The binder covers one face of a β-sheet in a ribonuclease P protein component from an unclassified gammaproteobacterium. This face carries leucines and valines, with lysines and arginines around its rim. The starting minibinder lays its first helix across the sheet and runs a strand along its edge. Nothing here comes from a binding experiment: every structure and outcome is a prediction.

Target: MRSSAEFDSVFKTPSEKVHSTSFLVLAKHLSGTPGTLGLVVGKKNIPKAVARNRFKRIVRESFRHLKTRNIDYVVLAKRPPKTETKKTLRRALDDAFLKIAAAGAPDDQ

Starting binder: DEDEDAIYEAALEFLLRLLRAMRAYRQGGTSSARQELAEFFQQFQNFIREYGLDFEVEAEDEDEDAEDELRRLLRALRRALRD

The two are predicted to dock like this:
């Protein structure tokens, strides 16, 4: 990858990352502000529109059930493995979102 | 695969920065803030073209104003990618 000065300036506040075989999640913890979900789903990785819409729906459901208050999440769809099912994708997303939420949250203070 | 992951990480870092800019614009938007957001979004489009990526970009939250702004930007992106 060619580096870009624009990307260097983004590193002032580190983002949380979770890599998976079928998606990538980046997230940033926020202070006192509700978070937003961003989705990146390309035709190169998921050629059929029905499958792209299904992926987005599953991500939205996972995000909504997480009840996130202070985290921006952005999720990119990778090319899914042949073995992927709706259940395995949802579980992986839930795990990724929870891992990020736990990593940045101070609790029991 | 590792090179693709780095490109994907860069794309998502741009998107995170875009979400922050949209939030700041919504809280106190001026004509100059709107122009900065448009320029930032154009940089994102250029990045996508440079690396041969196809994206459908959505933001989801309960704030309708932020969703409306992102939908407008997504329409502009789709139009720019149309032949």
């Amino acid at each position: 990858m060619r580096s870009s000065a624009e990307f260097d300036s983004v590193f002032k506040t580190p983002s949380e990352k979770v890599h998976s075989t079928s998606f990538l999640v980046l997230a940033k913890h926020l202070s006192g502000t509700p978070g937003t979900l961003g989705l990146v789903v390309g035709k190169k990785n998921i050629p059929k529109a029905v499958a792209r819409n299904r992926f987005k729906r599953i991500v939205r459901e996972s995000f909504r059930h997480l009840k996130t208050r202070n985290i921006d999440y952005v999720v990119l769809a990778k090319r899914p493995p042949k073995t992927e099912t709706k259940k395995t994708l949802r579980r992986a997303l839930d795990d990724a979102f929870l891992k990020i939420a736990a990593a940045g949250a101070p609790d029991d203070q | 695969d590792e090179d693709e992951d780095a490109i994907y990480e860069a794309a998502l870092e741009f998107l995170l920065r875009l979400l922050r800019a949209m939030r700041a614009y919504r809280q106190g938007g001026t004509s100059s803030a709107r122009q900065e957001l448009a320029e930032f979004f154009q940089q994102f489009q250029n990045f996508i073209r440079e690396y041969g990526l196809d994206f459908e970009v959505e933001a989801e939250d309960e704030d309708e104003d932020a969703e409306d702004e992102l939908r407008r930007l997504l329409r502009a992106l789709r139009r720019a990618l149309r032949d």

Substituted residues always belong to the binder, and the partners they touch belong to the target. Each design is made from, and compared with, the current lead, initially the starting binder.

What happens with E13W + E56W? The binder's Glu13, on the helix, hydrogen-bonds to Ser15 and touches Leu26. Its Glu56, on the strand, pairs backbones with Val41 and forms salt bridges with the target's Arg52 and Lys56.

Result: The predicted effect is strongly negative, and the binder cannot be placed reliably. Lost charge pairing or the bulk of the tryptophans could be responsible.

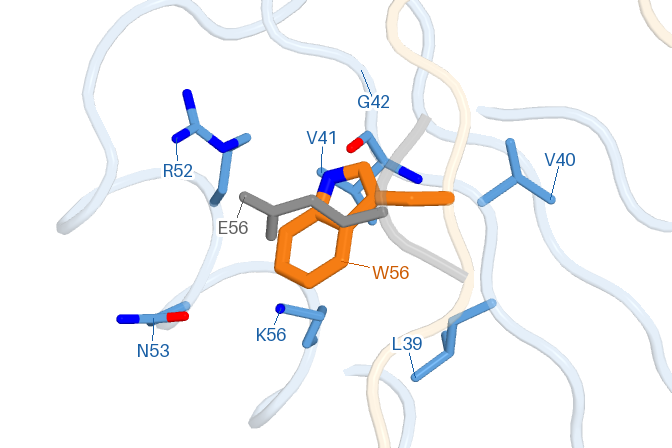
E56W near target Val41, Arg52 and Lys56, with the variant overlaid on the earlier pose; old side chains are gray, new ones orange and target residues blue. The close-ups each come from a single predicted structure, whose polar contacts are dashed; a bond that most other predictions lack is treated as absent in the text.

What about D61N + E62R, in the loop after the strand? Asp61 hydrogen-bonds to Thr36, while Glu62 has no lasting partner.

Result: This design is predicted to bind more tightly and becomes the current lead. Asn61 only grazes the target, but Arg62 hydrogen-bonds to the backbone of Leu66 and Thr68 and lies against Arg69, despite their like charges. Arginine's reach and hydrogen-bond donors plausibly help, though neither substitution is tested alone.

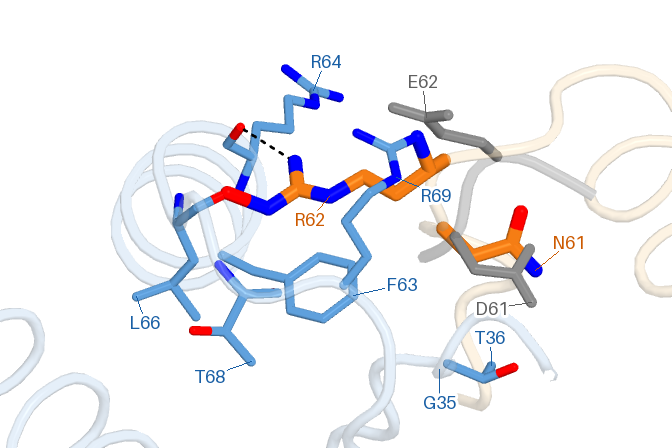
D61N + E62R near target Thr36, Leu66, Thr68 and Arg69, with the old binder overlaid on the new pose.

How does the helix respond to Y8E + E9M? Tyr8 hydrogen-bonds to Asn45 and rests against Leu76 and Lys78. Glu9 forms a salt bridge with Lys17 and a hydrogen bond with His19.

Result: The design underperforms badly in silico. Glu8 keeps the Asn45 bond and pairs with Lys78, while Met9 touches Lys17 and Leu26 without polar bonds. The new salt bridge apparently cannot repay the loss of the aromatic ring and Glu9's interactions.

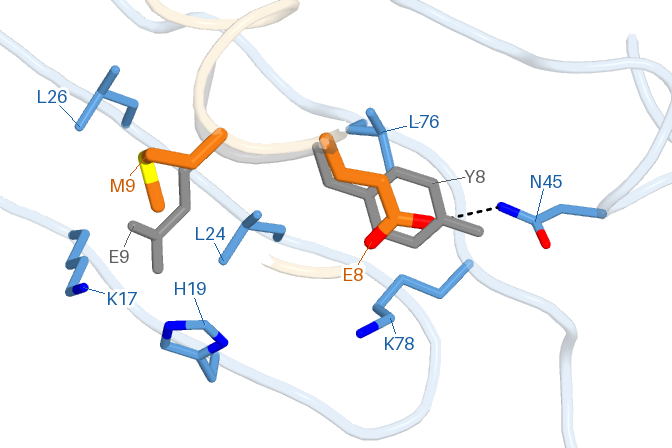
Y8E + E9M among target Lys17, His19, Asn45, Leu76 and Lys78.

What follows from L12V + R23G + E60R? Leu12 sits among Leu24, Leu26, Val40 and Val74 to Leu76. Arg23 touches Leu30 and Thr33, hydrogen-bonds to Thr36 and pairs with Asp72. Glu60 bonds to Leu37's backbone and pairs with Arg64.

Result: Predicted binding is about unchanged, and the lead stays. Val12 keeps much of the hydrophobic contact, and Gly23 has no steady partner. The binder's new Arg60 hydrogen-bonds to the backbone of Phe63, Leu66 and Thr68, perhaps offsetting the losses.

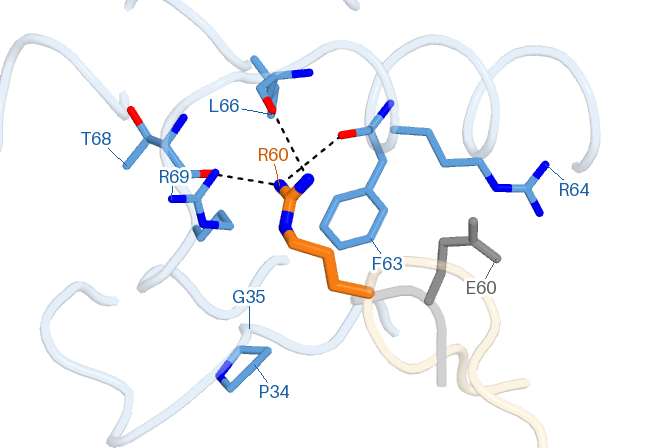
E60R beside target Phe63, Leu66, Thr68 and Arg69.

Where does L16E + R20Q + L53F take us? Leu16 contacts Leu26, Asp72 and Val74, Arg20 lies near the like-charged Lys28, and the loop residue Leu53 touches Val40.

Result: The calculation strongly disfavors this design and finds no dependable arrangement. A carboxylate placed against hydrophobic side chains and beside Asp72 is the likeliest culprit, though it is not isolated.

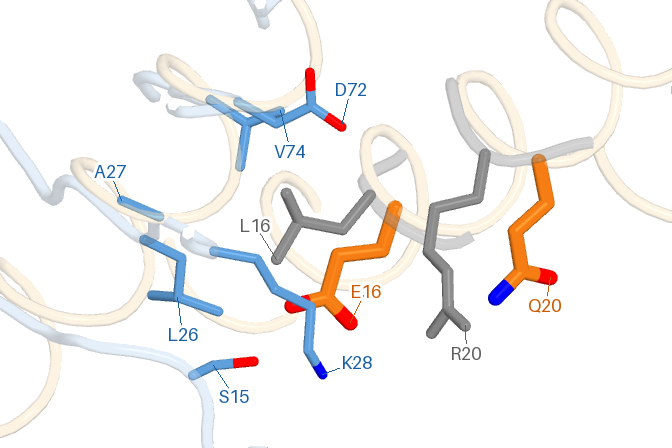
L16E + R20Q near target Leu26, Lys28, Asp72 and Val74, with the variant overlaid on the earlier pose.

And R23N + V57Q? Arg23 links the helix to Thr36 and Asp72, while Val57, on the strand, brushes Leu37 to Leu39.

Result: This is a much poorer predicted binder, with an uncertain binding position. Since glycine at position 23 is tolerated in another combination, suspicion falls on the polar Gln57, which may unsettle the strand.

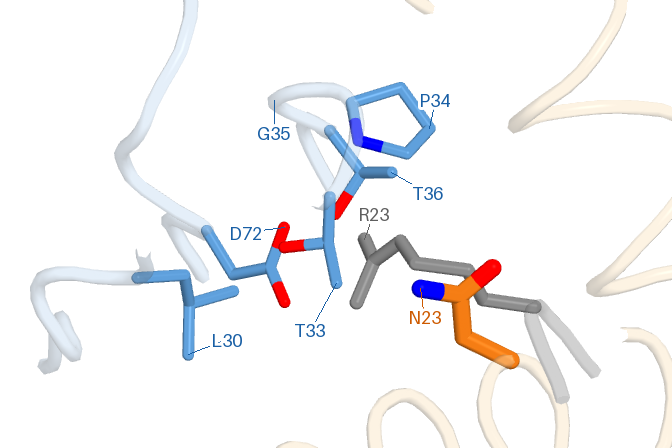
R23N near target Thr33, Thr36 and Asp72.

What does L12M + E13V + A59Q do? Leu12 occupies the hydrophobic middle of the sheet, Glu13 bonds to Ser15, and Ala59 lightly touches Thr36 and Leu37.

Result: It is predicted to bind far more weakly. Met12 gains Val25 but loses Val40 and Val75, Val13 meets Phe11, and Gln59 rests on Thr36. The binder's Asp5 loses its salt bridge to Lys78 and Glu9 its bond to His19, suggesting that the helix sits less well.

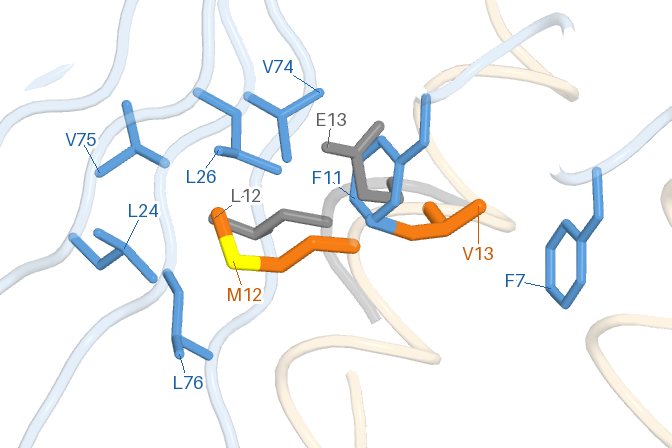
L12M + E13V among target Phe11, Leu24, Leu26 and Leu76.

How does L12I + L16F + R62V fare? Both leucines contact Leu26 and Val74, and Arg62 holds the backbone of Leu66 and Thr68.

Result: A large negative effect is predicted, and no trustworthy complex emerges. Valine cannot make arginine's side-chain hydrogen bonds, and the reshaped hydrophobic residues may also fit the sheet poorly.

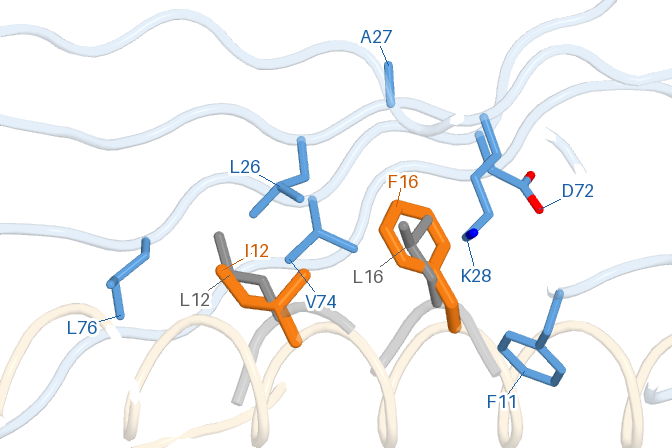
L12I + L16F over target Leu26, Val74 and Leu76.

What of R23H + E56V + E60K? Arg23 pairs with Asp72 and Glu60 with Arg64. In the current lead, Glu56 pairs backbones with Leu39 and forms a salt bridge with the target's Lys56.

Result: The calculation rates it about level with the lead, which is retained. His23 hydrogen-bonds to Asp72, and Val56 preserves the backbone pairing. Lys60 reaches the backbone of Phe63 and Leu66, much as arginine does there, which may compensate for the lost salt bridges.

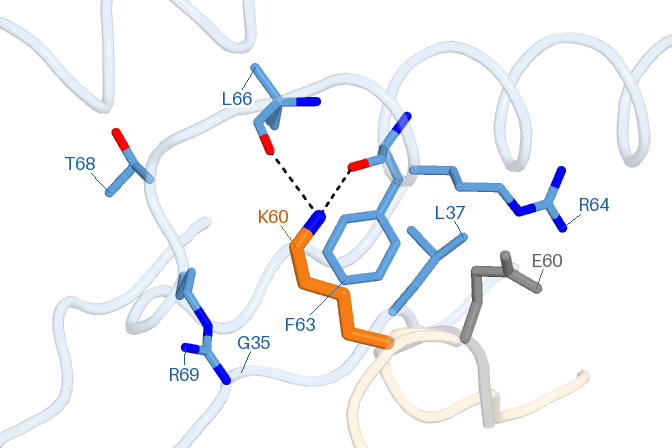
E60K beside target Phe63, Arg64 and Leu66.

What comes of E13Q + L19A + R62Q? Glu13 bonds to Ser15, Leu19 leans on Thr36 and Asp72, and Arg62 reaches the loop around Leu66.

Result: This design falls far behind in silico, and its placement is unreliable. Alanine offers less surface and glutamine less reach than the residues they replace, so either could contribute.

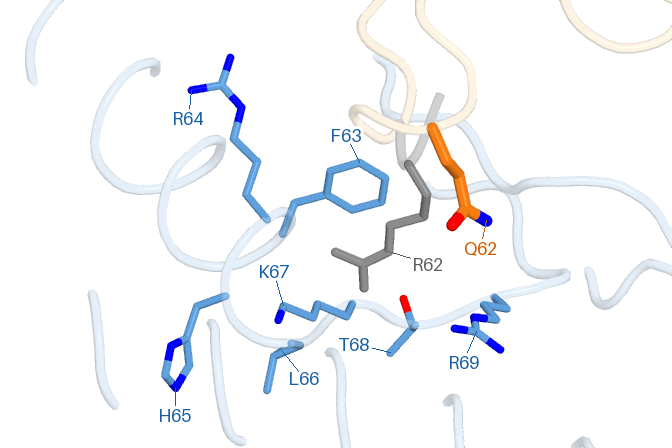
R62Q near target Leu66, Thr68 and Arg69.

How about E9Q + L15M? Glu9 engages Lys17 and His19, while the binder's Leu15 lies over Gly38 and Val74.

Result: Much weaker binding is predicted. Gln9 merely skims Leu24, and Met15 touches Val40 and Val74 as Leu12 loses Val40 and Val75. As with methionine, the Lys17 salt bridge disappears, hinting that charge matters at position 9, though Met15 may also crowd its neighbor.

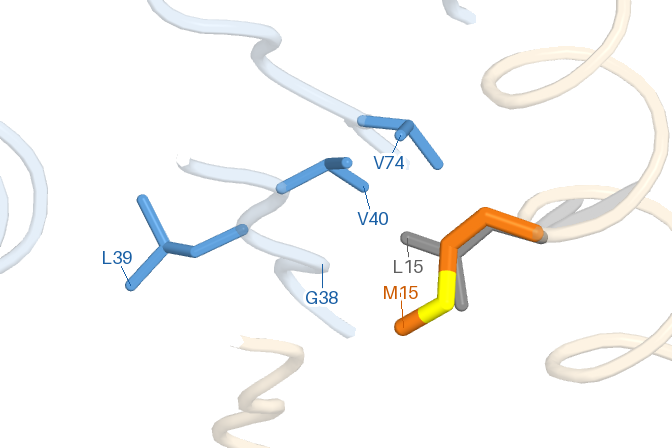
L15M beside target Gly38, Val40 and Val74.

What is the effect of E4V + L19V? Glu4, near the start of the helix, has only slight contact with Lys44, and Leu19 meets Thr36 and Asp72.

Result: The design is heavily disfavored by the calculation, with no convincing docked structure. Both designs that shorten Leu19 fare badly, so its reach may matter, but each carries other substitutions.

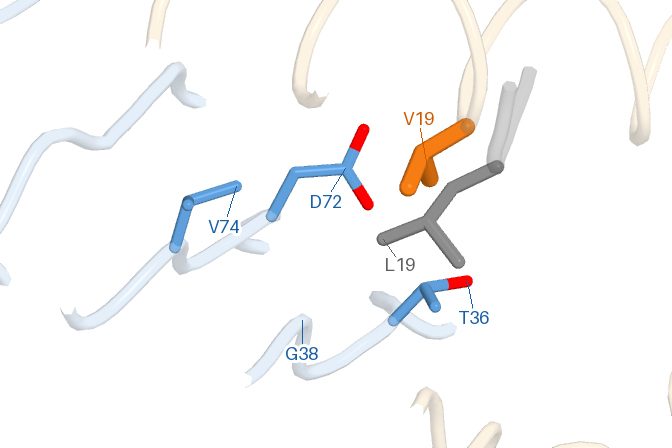
L19V near target Thr36, Asp72 and Val74.

What happens under Y8A + L15V + E60M? Tyr8 contacts Asn45, Leu76 and Lys78, Leu15 covers Gly38 and Val74, and Glu60 pairs with Arg64.

Result: The predicted effect is sharply negative, and the binder's position is left in doubt. Alanine removes the tyrosine ring, while methionine offers neither a salt bridge nor strong hydrogen bonds. Valine's share cannot be separated from these.

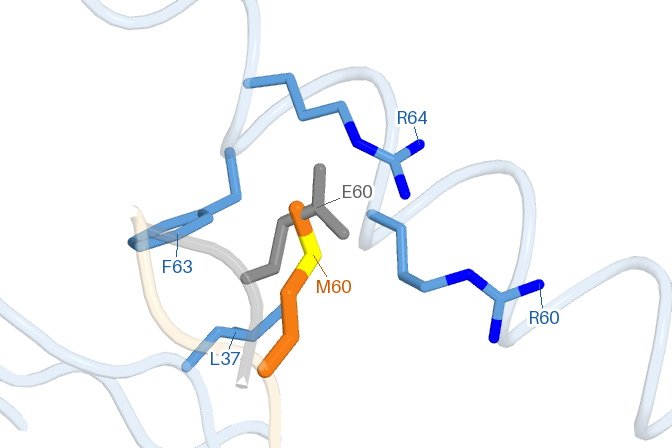
E60M near target Leu37, Arg60, Phe63 and Arg64.

And R23F + E60D? Arg23 bonds to Thr36 and Asp72, while Glu60 lies against Phe63 and Arg64.

Result: This is a poorer predicted binder. Phe23 touches Thr33 and Pro34. Asp60 keeps the Leu37 backbone bond and pairs with the target's Arg60 and Arg64, but loses Phe63. Tyr8, Leu12 and Leu19 also shed contacts, so the binder may sit less snugly despite the good charge match.

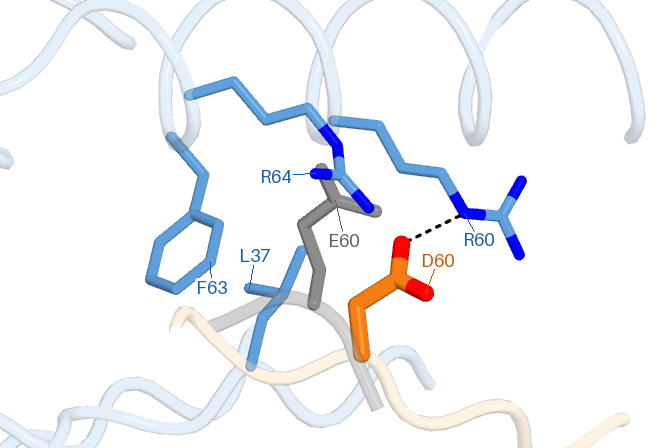
E60D among target Leu37, Arg60, Phe63 and Arg64.

How does Q27H + D54Y + R62M compare? Gln27, on the helix, grazes Thr33. Asp54, just before the strand, pairs backbones with Val41, and Arg62 bonds to Leu66 and Thr68.

Result: It underperforms the lead in silico. His27 finds no steady partner, Tyr54 only brushes Gly42, and Met62 rests on Thr36. Losing hydrogen bonds at both ends of the strand is a plausible cause.

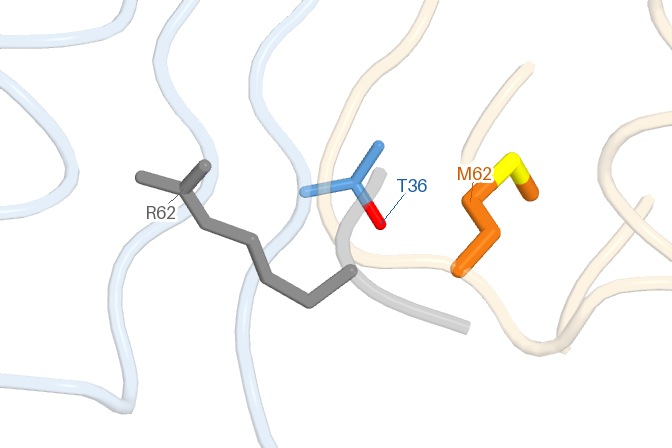
R62M beside target Thr36, with the old binder overlaid on the new pose.

What about the adjacent pair D54N + F55Q? Asp54 makes its backbone bond with Val41, and Phe55 has only a light touch on Leu39.

Result: The pair is predicted to bind more weakly. Gln55 contacts Val40, but Asn54 has no lasting partner. As with tyrosine at position 54, the Val41 bond is gone, which may loosen the entry to the strand.

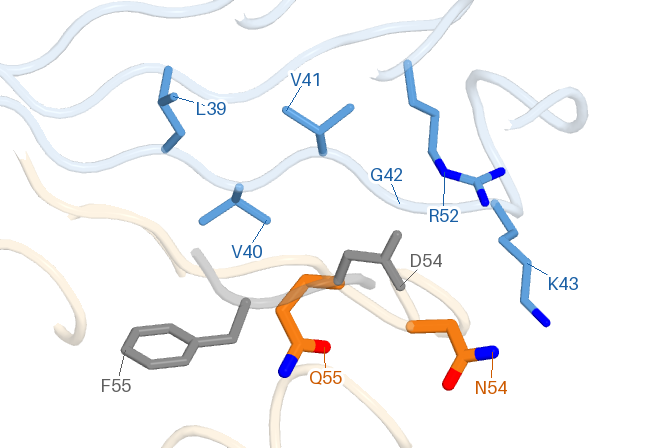
D54N + F55Q near target Leu39, Val40 and Val41.

Where does E4A + E60P + R62N land? Glu4 skims Lys44, Glu60 pairs backbones with Leu37, and Arg62 bonds to Leu66 and Thr68.

Result: It is strongly disfavored, and the calculation cannot settle on a complex. Proline lacks the backbone NH used in strand pairing, and asparagine is probably too short to stand in for arginine.

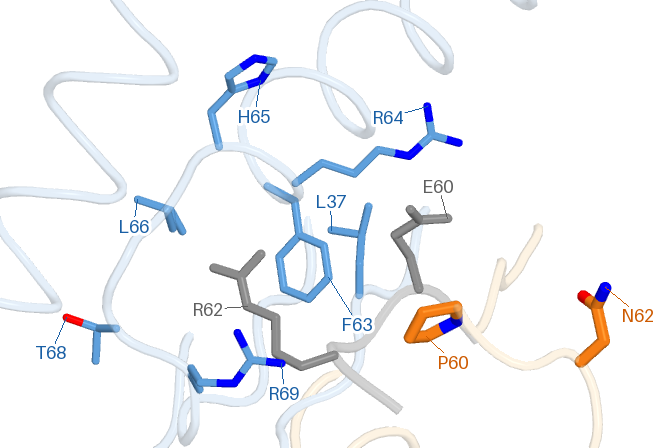
E60P + R62N near target Leu37, Leu66 and Thr68, with the variant overlaid on the earlier pose.

What do we get from L12M + R62L? Leu12 nestles between Leu24, Val40 and Leu76, among others, while Arg62 holds the loop around Leu66.

Result: We get a far poorer predicted binder. Met12 again trades Val40 for Val25, and Leu62 has no steady contact. The binder's Asp5 and Tyr8 lose Lys78, as in the other Met12 design, so methionine may displace this end of the helix, adding to the loss of arginine's bonds.

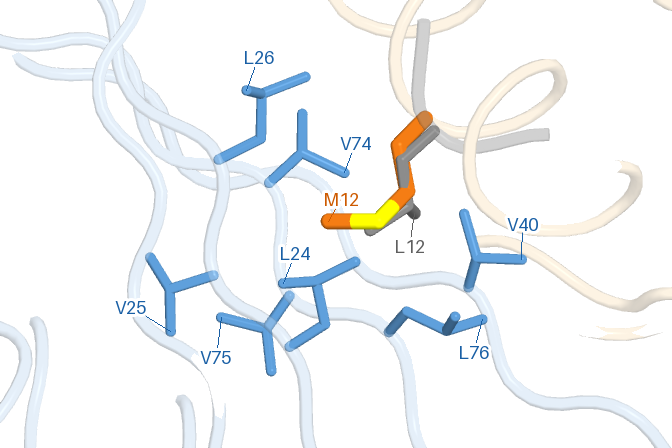
L12M among target Leu24, Val25, Leu26, Val40 and Leu76.

What does A11V + L15A + A59V bring? Ala11, on the helix, has no steady partner, Leu15 lies over Gly38 and Val74, and Ala59 lightly touches Thr36 and Leu37.

Result: The design outperforms by a wide margin in silico and becomes the current lead. Val11 reaches Leu76, Ala15 still touches Val74, and Val59 remains marginal. Elsewhere, Leu12 gains Val25, Leu19 gains Val74 and Gly52 bonds to Lys44, while Glu13 loses Ser15. Moving bulk from position 15 to 11 may seat the helix better, and valine suits a strand, but no substitution can be credited alone.

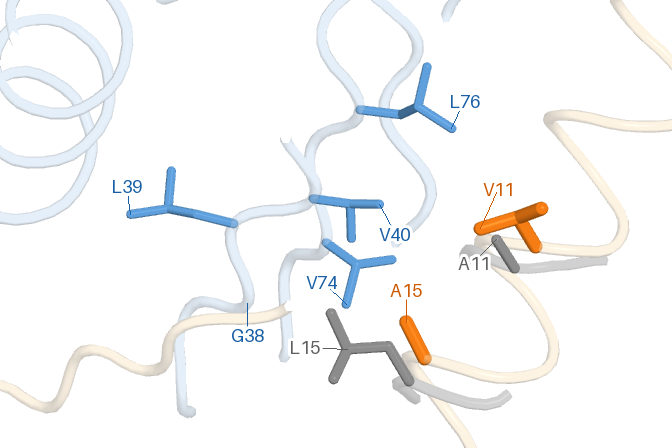
A11V + L15A over target Gly38, Val40, Val74 and Leu76.

This lead is the best design overall. It carries A11V + L15A + A59V + D61N + E62R, has a confidently modelled interface, and is a far better predicted binder than the start.

Final binder: DEDEDAIYEAVLEFALRLLRAMRAYRQGGTSSARQELAEFFQQFQNFIREYGLDFEVEVENRDEDAEDELRRLLRALRRALRD

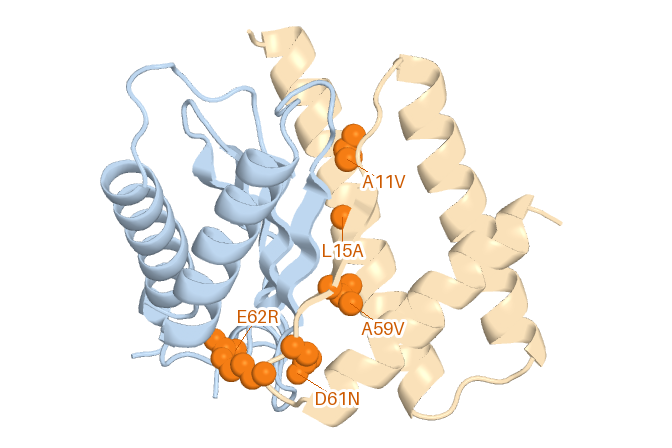
The final complex, with the target pale blue, the binder pale orange and side chains that differ from the start as orange spheres.

So what does this target want? The predictions, all drawn from combined substitutions, favor a hydrophobic helix face over the target's Leu24, Leu26, Val40, Val74 and Leu76. The binder supplies it with leucines at 12, 16 and 19, and with Val11 alongside a small Ala15. At the rim, they favor Tyr8 against Asn45 and Leu76, and an acidic residue at 9 for Lys17 and His19.

Along the sheet's edge, they favor an unbroken strand, with binder positions 56, 58 and 60 pairing with Val41, Leu39 and Leu37 in the final model, preceded by Asp54 and Phe55. Position 60 appears to suit a long charged side chain of either sign. Arginine is favored at 62, where it bonds to the target's backbone around Leu66, and every design replacing it is disfavored. Position 23 seems more forgiving, accepting glycine or histidine in some combinations.

The calculations advise against charge at 16, methionine at 12, shorter side chains at 19, glutamine at 57, proline in the strand, and loss of the ring at 8 or the charge at 9.